# Mutating an antibody Fv against a GIY-YIG domain-containing protein

The target, a GIY-YIG domain-containing protein from a Dehalococcoidia bacterium: MAETPTISWAGTSGEKYLYWIYAIGTSFKAEPGNYIFAKETKPNTWAPVYIGQTGNLSERLNNHDEMPCIKRNGGTHIHAHINNAGETTRLAEERDLVSKWSPPCNG

The starting Fv, numbered sequentially along each chain: VH: EVQLVESGGGLVQPGGSLRLSCAASEFTIKKKEMSWVRQAPGKGLEWVSVITKDGRTYYADSVKGRFTISRDNSKNTLYLQMNSLRAEDTGVYYCARAVYYRLDYWGQGTLVTVSS VL: DIQMTQSPSSLSASVGDRVTITCQASQDILKFLNWYQQKPGKAPKLLIFDASKLQTGVPSRFSASGSGTDFTFTISSLQPEDIATYYCHQTLLYPSTFGQGTRLEIK

Predicted complex (target, then binder):
């Protein structure tokens, strides 16, 4: 039985955030969360293409407005985790990661 | 070169309405977070409103319910609809572009004066 | 809302002096603080982002540091063209609040 793979993303603060790795097109539950569209640059090495948060992963990840930029920049996967700690916490994580990584589609 | 040009300021009586415009060039306004920041005469900067790339809007408490931020992507223009204006809304209104949560380009501002 | 308090409110210094301005946040904002310069009659200009990083084209005499609640902005050798009001600006949460400003004059 295979487990969903994970990755730890570090932010500017030095805080590390645990994400699960999914293919683009995966169906998500209608839960709040943080997400990263990513590309694999080497085996098991990832670069973020777009970093975000949402009150509803299902709604956001099926109809993402930045998908053309994400595809153009080589995004193939969605790293995501449910985050029920509130919008303030999700926004802080997003900004910590965007500050560190400067993803091309957040620019 | 990125440019932002505000317009629509003027003199208005308390309780009146005004719509500010901010025309953008050299970038697509839909693809960026856009903000309004105001400055009362002789005072500091006050954040007013933002529209995010995905269309979420947030407002300062002092303007919530009276001001509406919006954009028209076909005209590449940001708007601020200001209703129920008060004397304390007097000031220079700047539009600004955000990239990675920093306001990297600002317009030169448009003056709004609310007085009898 | 996050309150941003700058100190001092105004200061005068001579050309060549080292100038220090501080900014204090009412709660932990990590490194999500930017510094802006506003010359008389002009729009603000971004100088420093994410607490310590210089914006492209900004002279190296400008620097800043800090994290959490206490932040410092420094001009290492004051020049005549540095007459301005300086603002700190937190970018962790909306409303994205500014400090009240520090007016800098040349003696």
């Amino acid at each position: 039985m295979a487990e969903t793979p994970t990755i730890s993303w570090a932010g500017t603060s030095g805080e590390k955030y645990l994400y699960w790795i999914y293919a683009i097109g995966t169906s998500f539950k209608a839960e709040p969360g943080n997400y990263i569209f990513a590309k694999e640059t080497k085996p098991n090495t990832w670069a973020p293409v777009y970093i975000g948060q949402t009150g509803n992963l299902s709604e956001r990840l099926n109809n993402h407005d930045e998908m053309p930029c994400i595809k153009r920049n080589g995004g193939t996967h969605i790293h995501a985790h449910i985050n029920n700690a509130g919008e303030t916490t999700r926004l802080a994580e997003e900004r910590d990661l965007v500050s560190k990584w400067s993803p091309p589609c957040n620019g | 070169e990125v440019q932002l040009v505000e317009s629509g300021g003027g003199l208005v009586q308390p309780g009146g309405s005004l719509r500010l415009s901010c025309a953008a060039s050299e970038f697509t306004i839909k693809k960026k977070e856009m903000s309004w920041v105001r400055q009362a005469p002789g005072k500091g900067l006050e954040w007013v409103s933002v529209i995010t790339k995905d269309g979420r809007t947030y407002y300062a408490d002092s303007v919530k319910g009276r001001f509406t931020i919006s954009r028209d992507n076909s005209k590449n223009t940001l708007y601020l609809q200001m209703n129920s204006l008060r004397a304390e809304d007097t000031g220079v209104y700047y539009c600004a572009r955000a990239v990675y949560y920093r306001l990297d380009y600002w317009g030169q501002g448009t003056l709004v004066t609310v007085s009898s | 809302d996050i309150q941003m308090t700058q100190s001092p409110s105004s200061l005068s210094a001579s050309v060549g002096d080292r100038v220090t301005i501080t900014c204090q946040a009412s709660q932990d904002i990590l490194k999500f603080l930017n510094w802006y310069q506003q010359k008389p009659g002009k729009a603000p200009k971004l100088l420093i982002f994410d607490a310590s990083k210089l914006q492209t084209g900004v002279p190296s005499r400008f620097s800043a540091s800090g994290s959490g609640t206490d932040f410092t902005f420094t001009i290492s050798s004051l020049q005549p063209e540095d007459i301005a009001t300086y603002y700190c600006h937190q970018t962790l949460l909306y409303p994205s609040t500014f400090g009240q400003g520090t007016r800098l004059e040349i003696k």

All structures and outcomes here are a model's predictions, and none has been verified by experiment.

## Light D50→A, T91→D and Y94→Q

Light D50 grazes target S99, while the backbone of light T91 and the side chain of light Y94 engage target R95. Changing them to alanine, aspartate and glutamine is expected to hurt. The mutant cannot be placed reliably, perhaps because R95 loses its aromatic neighbour.

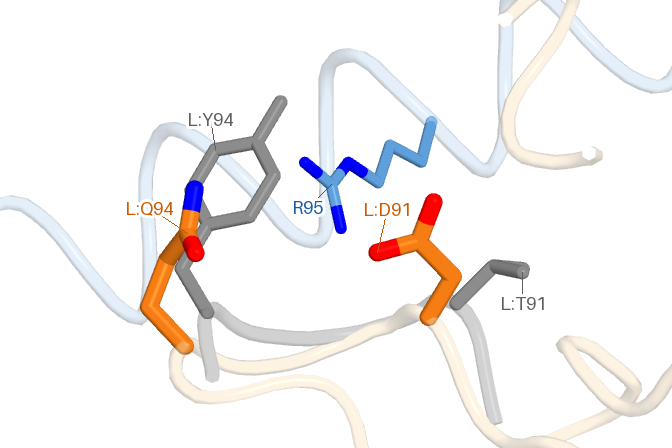
Light Y94→Q and T91→D overlaid on the earlier pose near target R95, with old side chains gray, new ones orange and the target blue. Throughout, dashed lines are the polar contacts of just the one model drawn; some don't hold up in repeat predictions, and the text doesn't count them.

## Heavy K53→A with light D50→E and L93→V

Heavy K53→A removes a lysine that forms a salt bridge with target E66 and hydrogen-bonds to the backbone of target C105. Light D50→E and L93→V alter contacts with target S99 and T88. This mutant ranks lower than the start, and its pose is uncertain. The lost salt bridge is a plausible cause, since the other mutations are conservative.

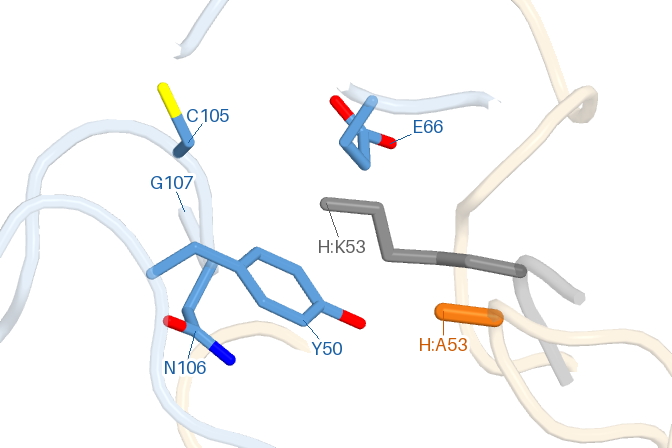
Heavy K53→A with target E66, C105, N106 and G107.

## Heavy K30→S with light T91→P and L92→F

Heavy K30, which has no lasting contact, becomes serine. Light T91 and L92, whose backbones hydrogen-bond to target R95, become proline and phenylalanine; L92 also rests against target A92. The combination ranks higher and becomes the best design so far.

Both backbone bonds survive. Heavy R56 no longer sits near the like charge of target R60, although heavy Y100 loses touch with target V98. Reduced repulsion or a loop stiffened by proline may contribute, but no single mutation can take the credit.

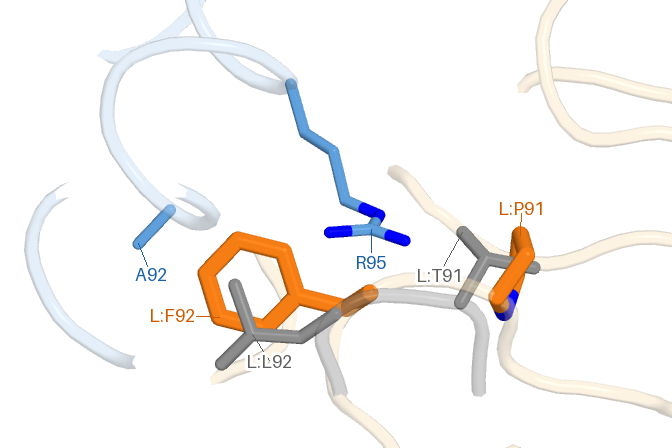
Light L92→F and T91→P with target A92 and R95.

## Heavy V99→I with light L30→Y

Heavy V99→I enlarges a residue touching target G107, and light L30→Y enlarges one touching target S13. The pair is expected to hurt. Both contacts persist and heavy Y100 regains target V98, so the contacts do not explain the result.

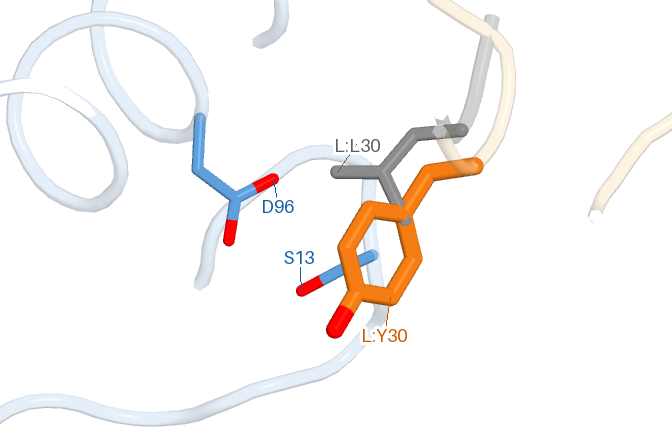
Light L30→Y with target S13 and D96.

## Heavy Y58→E with light F92→W

Heavy Y58 lies against target E87 and hydrogen-bonds to it, while light F92 holds target R95 through its backbone. With glutamate and tryptophan in their places, the mutant ranks far lower and has no dependable pose. The glutamate may repel E87, or the tryptophan may be too bulky.

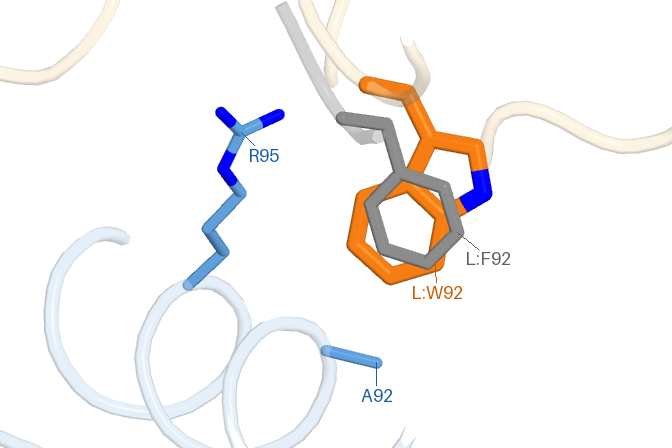
Light F92→W with target A92 and R95.

## Heavy Y58→Q with light L93→Y

Heavy Y58→Q gives target E87 a neutral amide as its neighbour, and light L93→Y enlarges a residue that only brushes target T88. Together they are expected to hurt badly, and no clear pose emerges. Glutamine carries no charge, so loss of the tyrosine ring fits both Y58 mutants better than repulsion does.

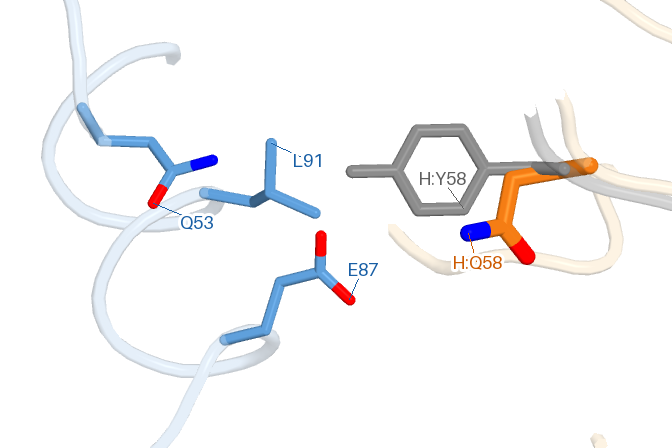
Heavy Y58→Q with target Q53, E87 and L91.

## Heavy D54→N and Y58→T

Heavy D54→N neutralizes an acid lying against target R60, while heavy Y58→T shortens the partner of target E87. The result ranks far lower, with its contacts unresolved. Threonine keeps a hydroxyl but probably lacks tyrosine's reach.

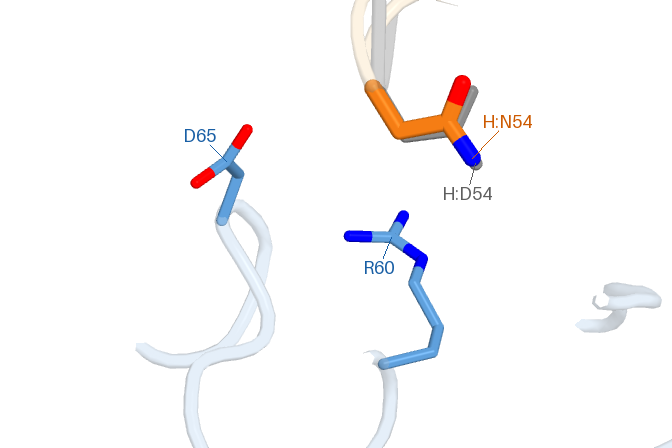
Heavy D54→N overlaid on the earlier pose, with target R60 and D65.

## Heavy Y58→T and V99→L with light F92→L

Heavy Y58→T and V99→L change the residues touching target E87 and G107. Light F92→L restores the original leucine beside target R95. This set is also expected to hurt greatly, and the model cannot settle on a pose. Losing Y58 is the common thread in these recent setbacks, though it is never tested alone.

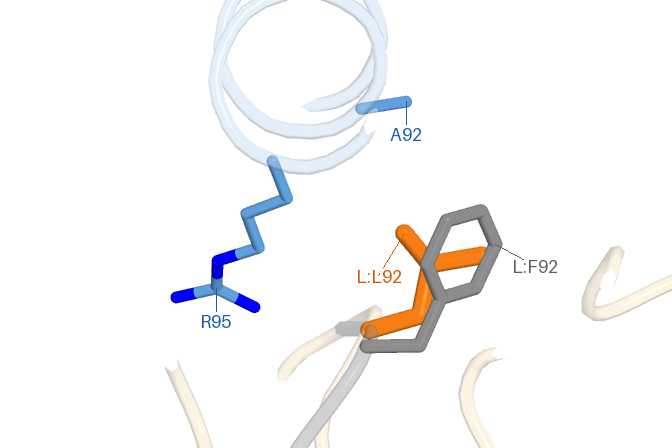
Light F92→L with target A92 and R95.

## Heavy D54→N and Y101→L with light F32→V

Heavy Y101 hydrogen-bonds to target E94 and lies against target R95 and V98, while light F32 covers target R95, D96 and S99. They become leucine and valine, and heavy D54→N recurs beside target R60. The mutant ranks far lower, without a trustworthy pose. Smaller aliphatic side chains probably cannot cover this helix as the rings do, and leucine offers E94 no hydroxyl.

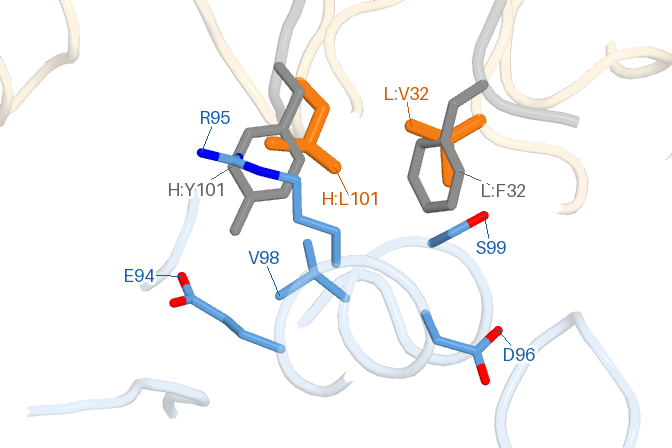
Heavy Y101→L and light F32→V with target E94, R95, D96, V98 and S99.

## Heavy K32→D and Y101→T with light L93→F

Heavy K32→D reverses the charge of a residue bonded to the backbone of target G107. Heavy Y101→T removes the ring beside target E94, R95 and V98, and light L93→F adds one near target T88. These mutations are expected to hurt severely, and they leave the pose in doubt. Helix coverage may again be lost, and aspartate could repel the terminal carboxylate of G107.

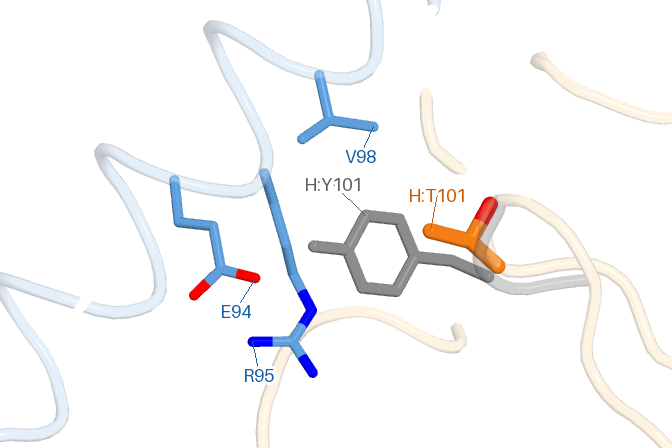
Heavy Y101→T overlaid on the earlier pose, with target E94, R95 and V98.

## Heavy D54→S with light L30→Y and K31→L

Heavy D54 touches target R60, light L30 touches target S13, and light K31 just reaches target T12. With serine, tyrosine and leucine in these places, the mutant ranks far higher and becomes the best design so far.

Light L31 now rests on target T12 and S13, and light Y30 meets target A92. Light D50 and K53 gain hydrogen bonds to target S99 and T12, respectively, and heavy Y100 recovers target V98. Heavy S54 only skims target D65, while heavy Y58 leaves target E87 and light F32 leaves target S99.

A better seating of the light chain seems to outweigh those losses. Because light L30→Y also appears in a lower-ranking mutant, any benefit from it probably depends on the accompanying mutations.

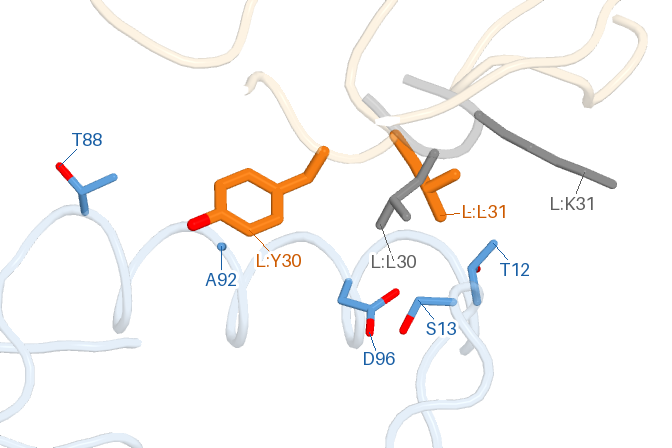
Light K31→L and L30→Y with target T12, S13 and A92.

## Light F32→L, D50→E and F92→Y

Light F32 contacts target R95 and D96, light D50 bonds to target S99, and light F92 now nestles against target T88, L91 and A92. Substituting leucine, glutamate and tyrosine is expected to hurt.

The pose shifts. Light L32 touches R95 and S99, light E50 loses the hydrogen bond, and light Y92 keeps A92 and the backbone bond to R95 but gives up T88 and L91. The heavy chain gains bonds to target E87 and N106, apparently too little to compensate as the light chain also releases target T12.

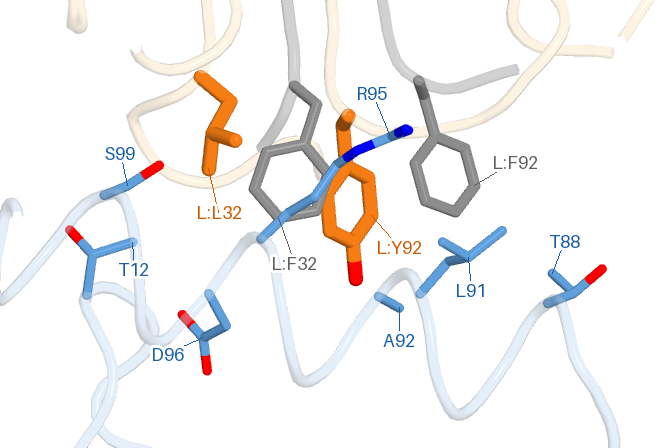
Light F92→Y and F32→L with target T88, L91, A92, R95, D96 and S99.

## Heavy K31→I and Y100→F with light F32→D

Heavy Y100 sits among target V98, S102, P103, N106 and G107, hydrogen-bonding to the backbones of S102 and P103. It becomes phenylalanine, alongside heavy K31→I at the edge of G107 and light F32→D beside target R95 and D96. The mutant ranks far lower and cannot be positioned with confidence. Both the missing hydroxyl and an acid next to D96 are plausible causes.

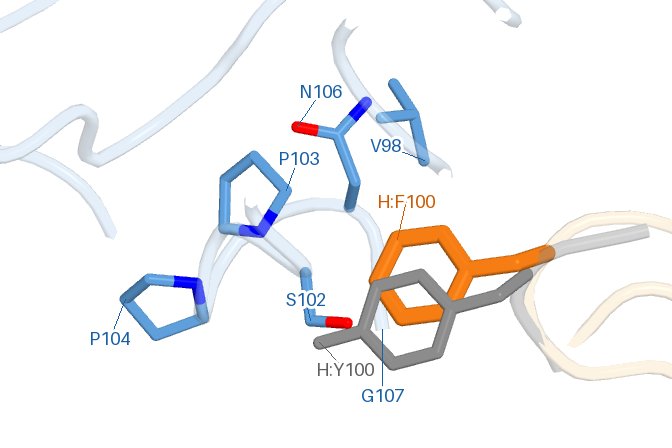
Heavy Y100→F overlaid on the earlier pose, with target V98, S102, P103 and N106.

## Heavy K53→H with light Y30→V and F32→N

Heavy K53→H replaces the lysine that holds target E66 and the backbones of target C105 and G107. Light Y30→V and F32→N take rings away from target A92, R95 and D96. The set is expected to hurt considerably, and its contacts are unclear. Histidine, shorter and mostly neutral, is unlikely to sustain the salt bridge, and the helix probably loses cover too.

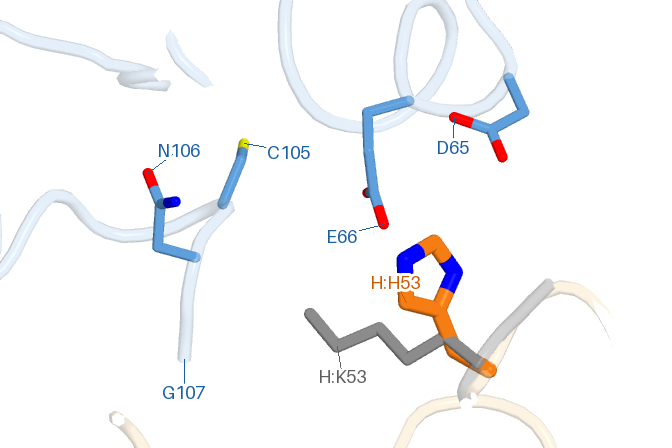
Heavy K53→H overlaid on the earlier pose, with target E66, C105 and G107.

## Heavy V99→T and Y100→R with light P91→I

Heavy V99→T and Y100→R alter residues touching the target's C-terminal stretch, while light P91→I changes one whose backbone bonds to target R95. This mutant ranks far lower, with no convincing pose. A flexible, charged arginine may fit tyrosine's niche poorly, and removing proline may loosen the light-chain loop.

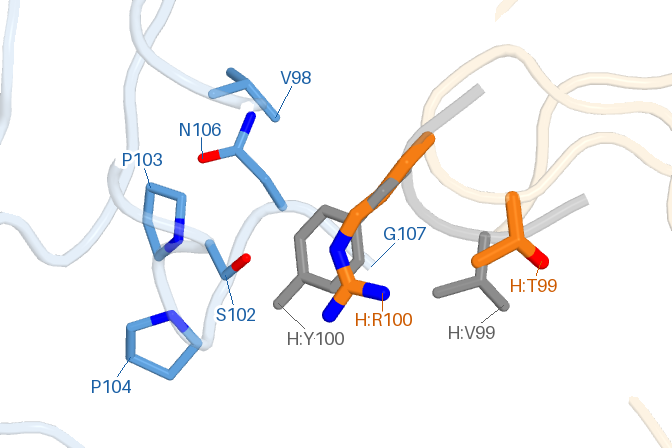
Heavy Y100→R and V99→T with target V98, S102, P103 and G107.

## Heavy Y100→F with light L31→N and D50→Q

Heavy Y100→F again deletes the hydroxyl that bonds to target S102 and P103. Light L31→N changes the contact with target T12 and S13, and light D50→Q changes the partner of target S99. The combination is expected to hurt substantially, and its placement is unreliable. This strengthens the case for the hydroxyl, although the light-chain mutations could also be responsible.

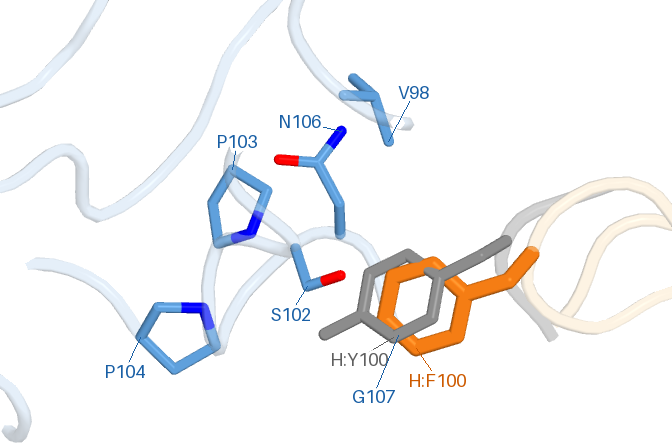
Heavy Y100→F with target V98, S102, P103 and N106.

## Light Q55→H and Y94→K

At this stage neither light Q55 nor light Y94 touches the target consistently. Changing them to histidine and lysine is expected to help, and the mutant becomes the best design so far. Light H55 makes no lasting contact, and light K94 lies near target R95, normally an unfavorable pairing of charges. Light K53 gains packing against target T12, but the contacts do not clearly explain the improvement.

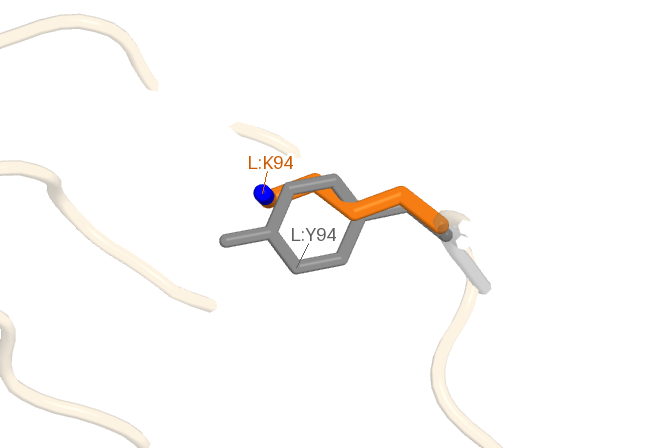
Light Y94→K, with no target residue close enough to be drawn.

## Heavy Y100→W with light K53→E

Heavy Y100→W enlarges the ring bonded to target S102 and P103. Light K53→E reverses the charge of a residue that now hydrogen-bonds to target T12 and S99. The mutant ranks far lower.

Heavy W100 still touches target V98, S102, N106 and G107 but loses the backbone bonds, and light E53 makes no stable contact. Packing alone seems insufficient, though the costs of the two mutations cannot be separated.

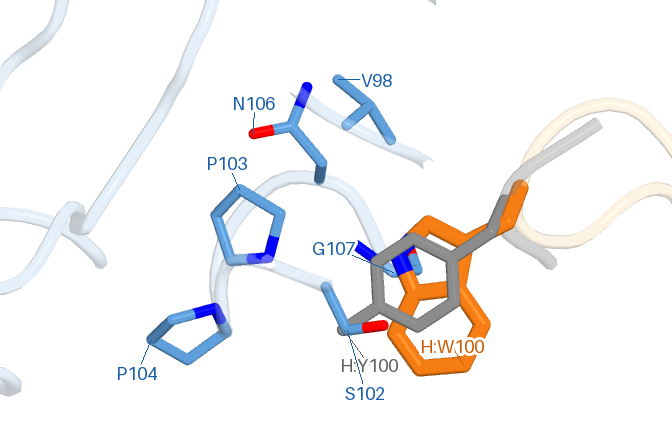
Heavy Y100→W with target V98, S102, P103, N106 and G107.

## The final design and what the target wants

The best design overall is the light Q55→H and Y94→K mutant, which also inherits heavy K30→S and D54→S and light L30→Y, K31→L, T91→P and L92→F. It ranks far higher than the start, and its interface is predicted with confidence.

Its sequence: VH: EVQLVESGGGLVQPGGSLRLSCAASEFTISKKEMSWVRQAPGKGLEWVSVITKSGRTYYADSVKGRFTISRDNSKNTLYLQMNSLRAEDTGVYYCARAVYYRLDYWGQGTLVTVSS VL: DIQMTQSPSSLSASVGDRVTITCQASQDIYLFLNWYQQKPGKAPKLLIFDASKLHTGVPSRFSASGSGTDFTFTISSLQPEDIATYYCHQPFLKPSTFGQGTRLEIK

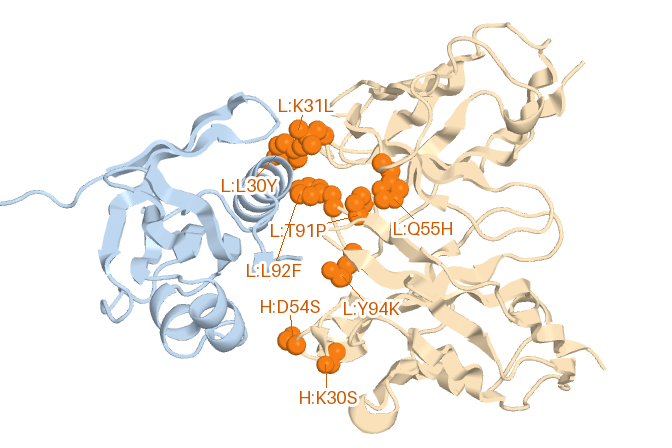
The final complex, with the target pale blue, the binder pale orange and side chains that differ from the start as orange spheres.

The predictions favor aromatic side chains along the target helix from T88 to S99. Light Y30, F32 and F92 and heavy Y101 cover it, with heavy Y101 bonding to target E94 and the backbones of light P91 and F92 holding target R95.

At the target's C-terminus, they favor a compact valine at heavy 99, a tyrosine at heavy 100 for both packing and backbone hydrogen bonds, and a lysine at heavy 53 that also reaches target E66. Around target T12, S13 and S99, they favor leucine at light 31 and the hydrogen-bonding side chains of light D50 and K53.

They disfavor mutants that strip rings from the helix, replace heavy Y100 or remove either chain's K53. Heavy Y58 is also safer kept, although its contact is absent from the final interface. Every mutant combines mutations, so these preferences are inferred from patterns, and none is tested in isolation.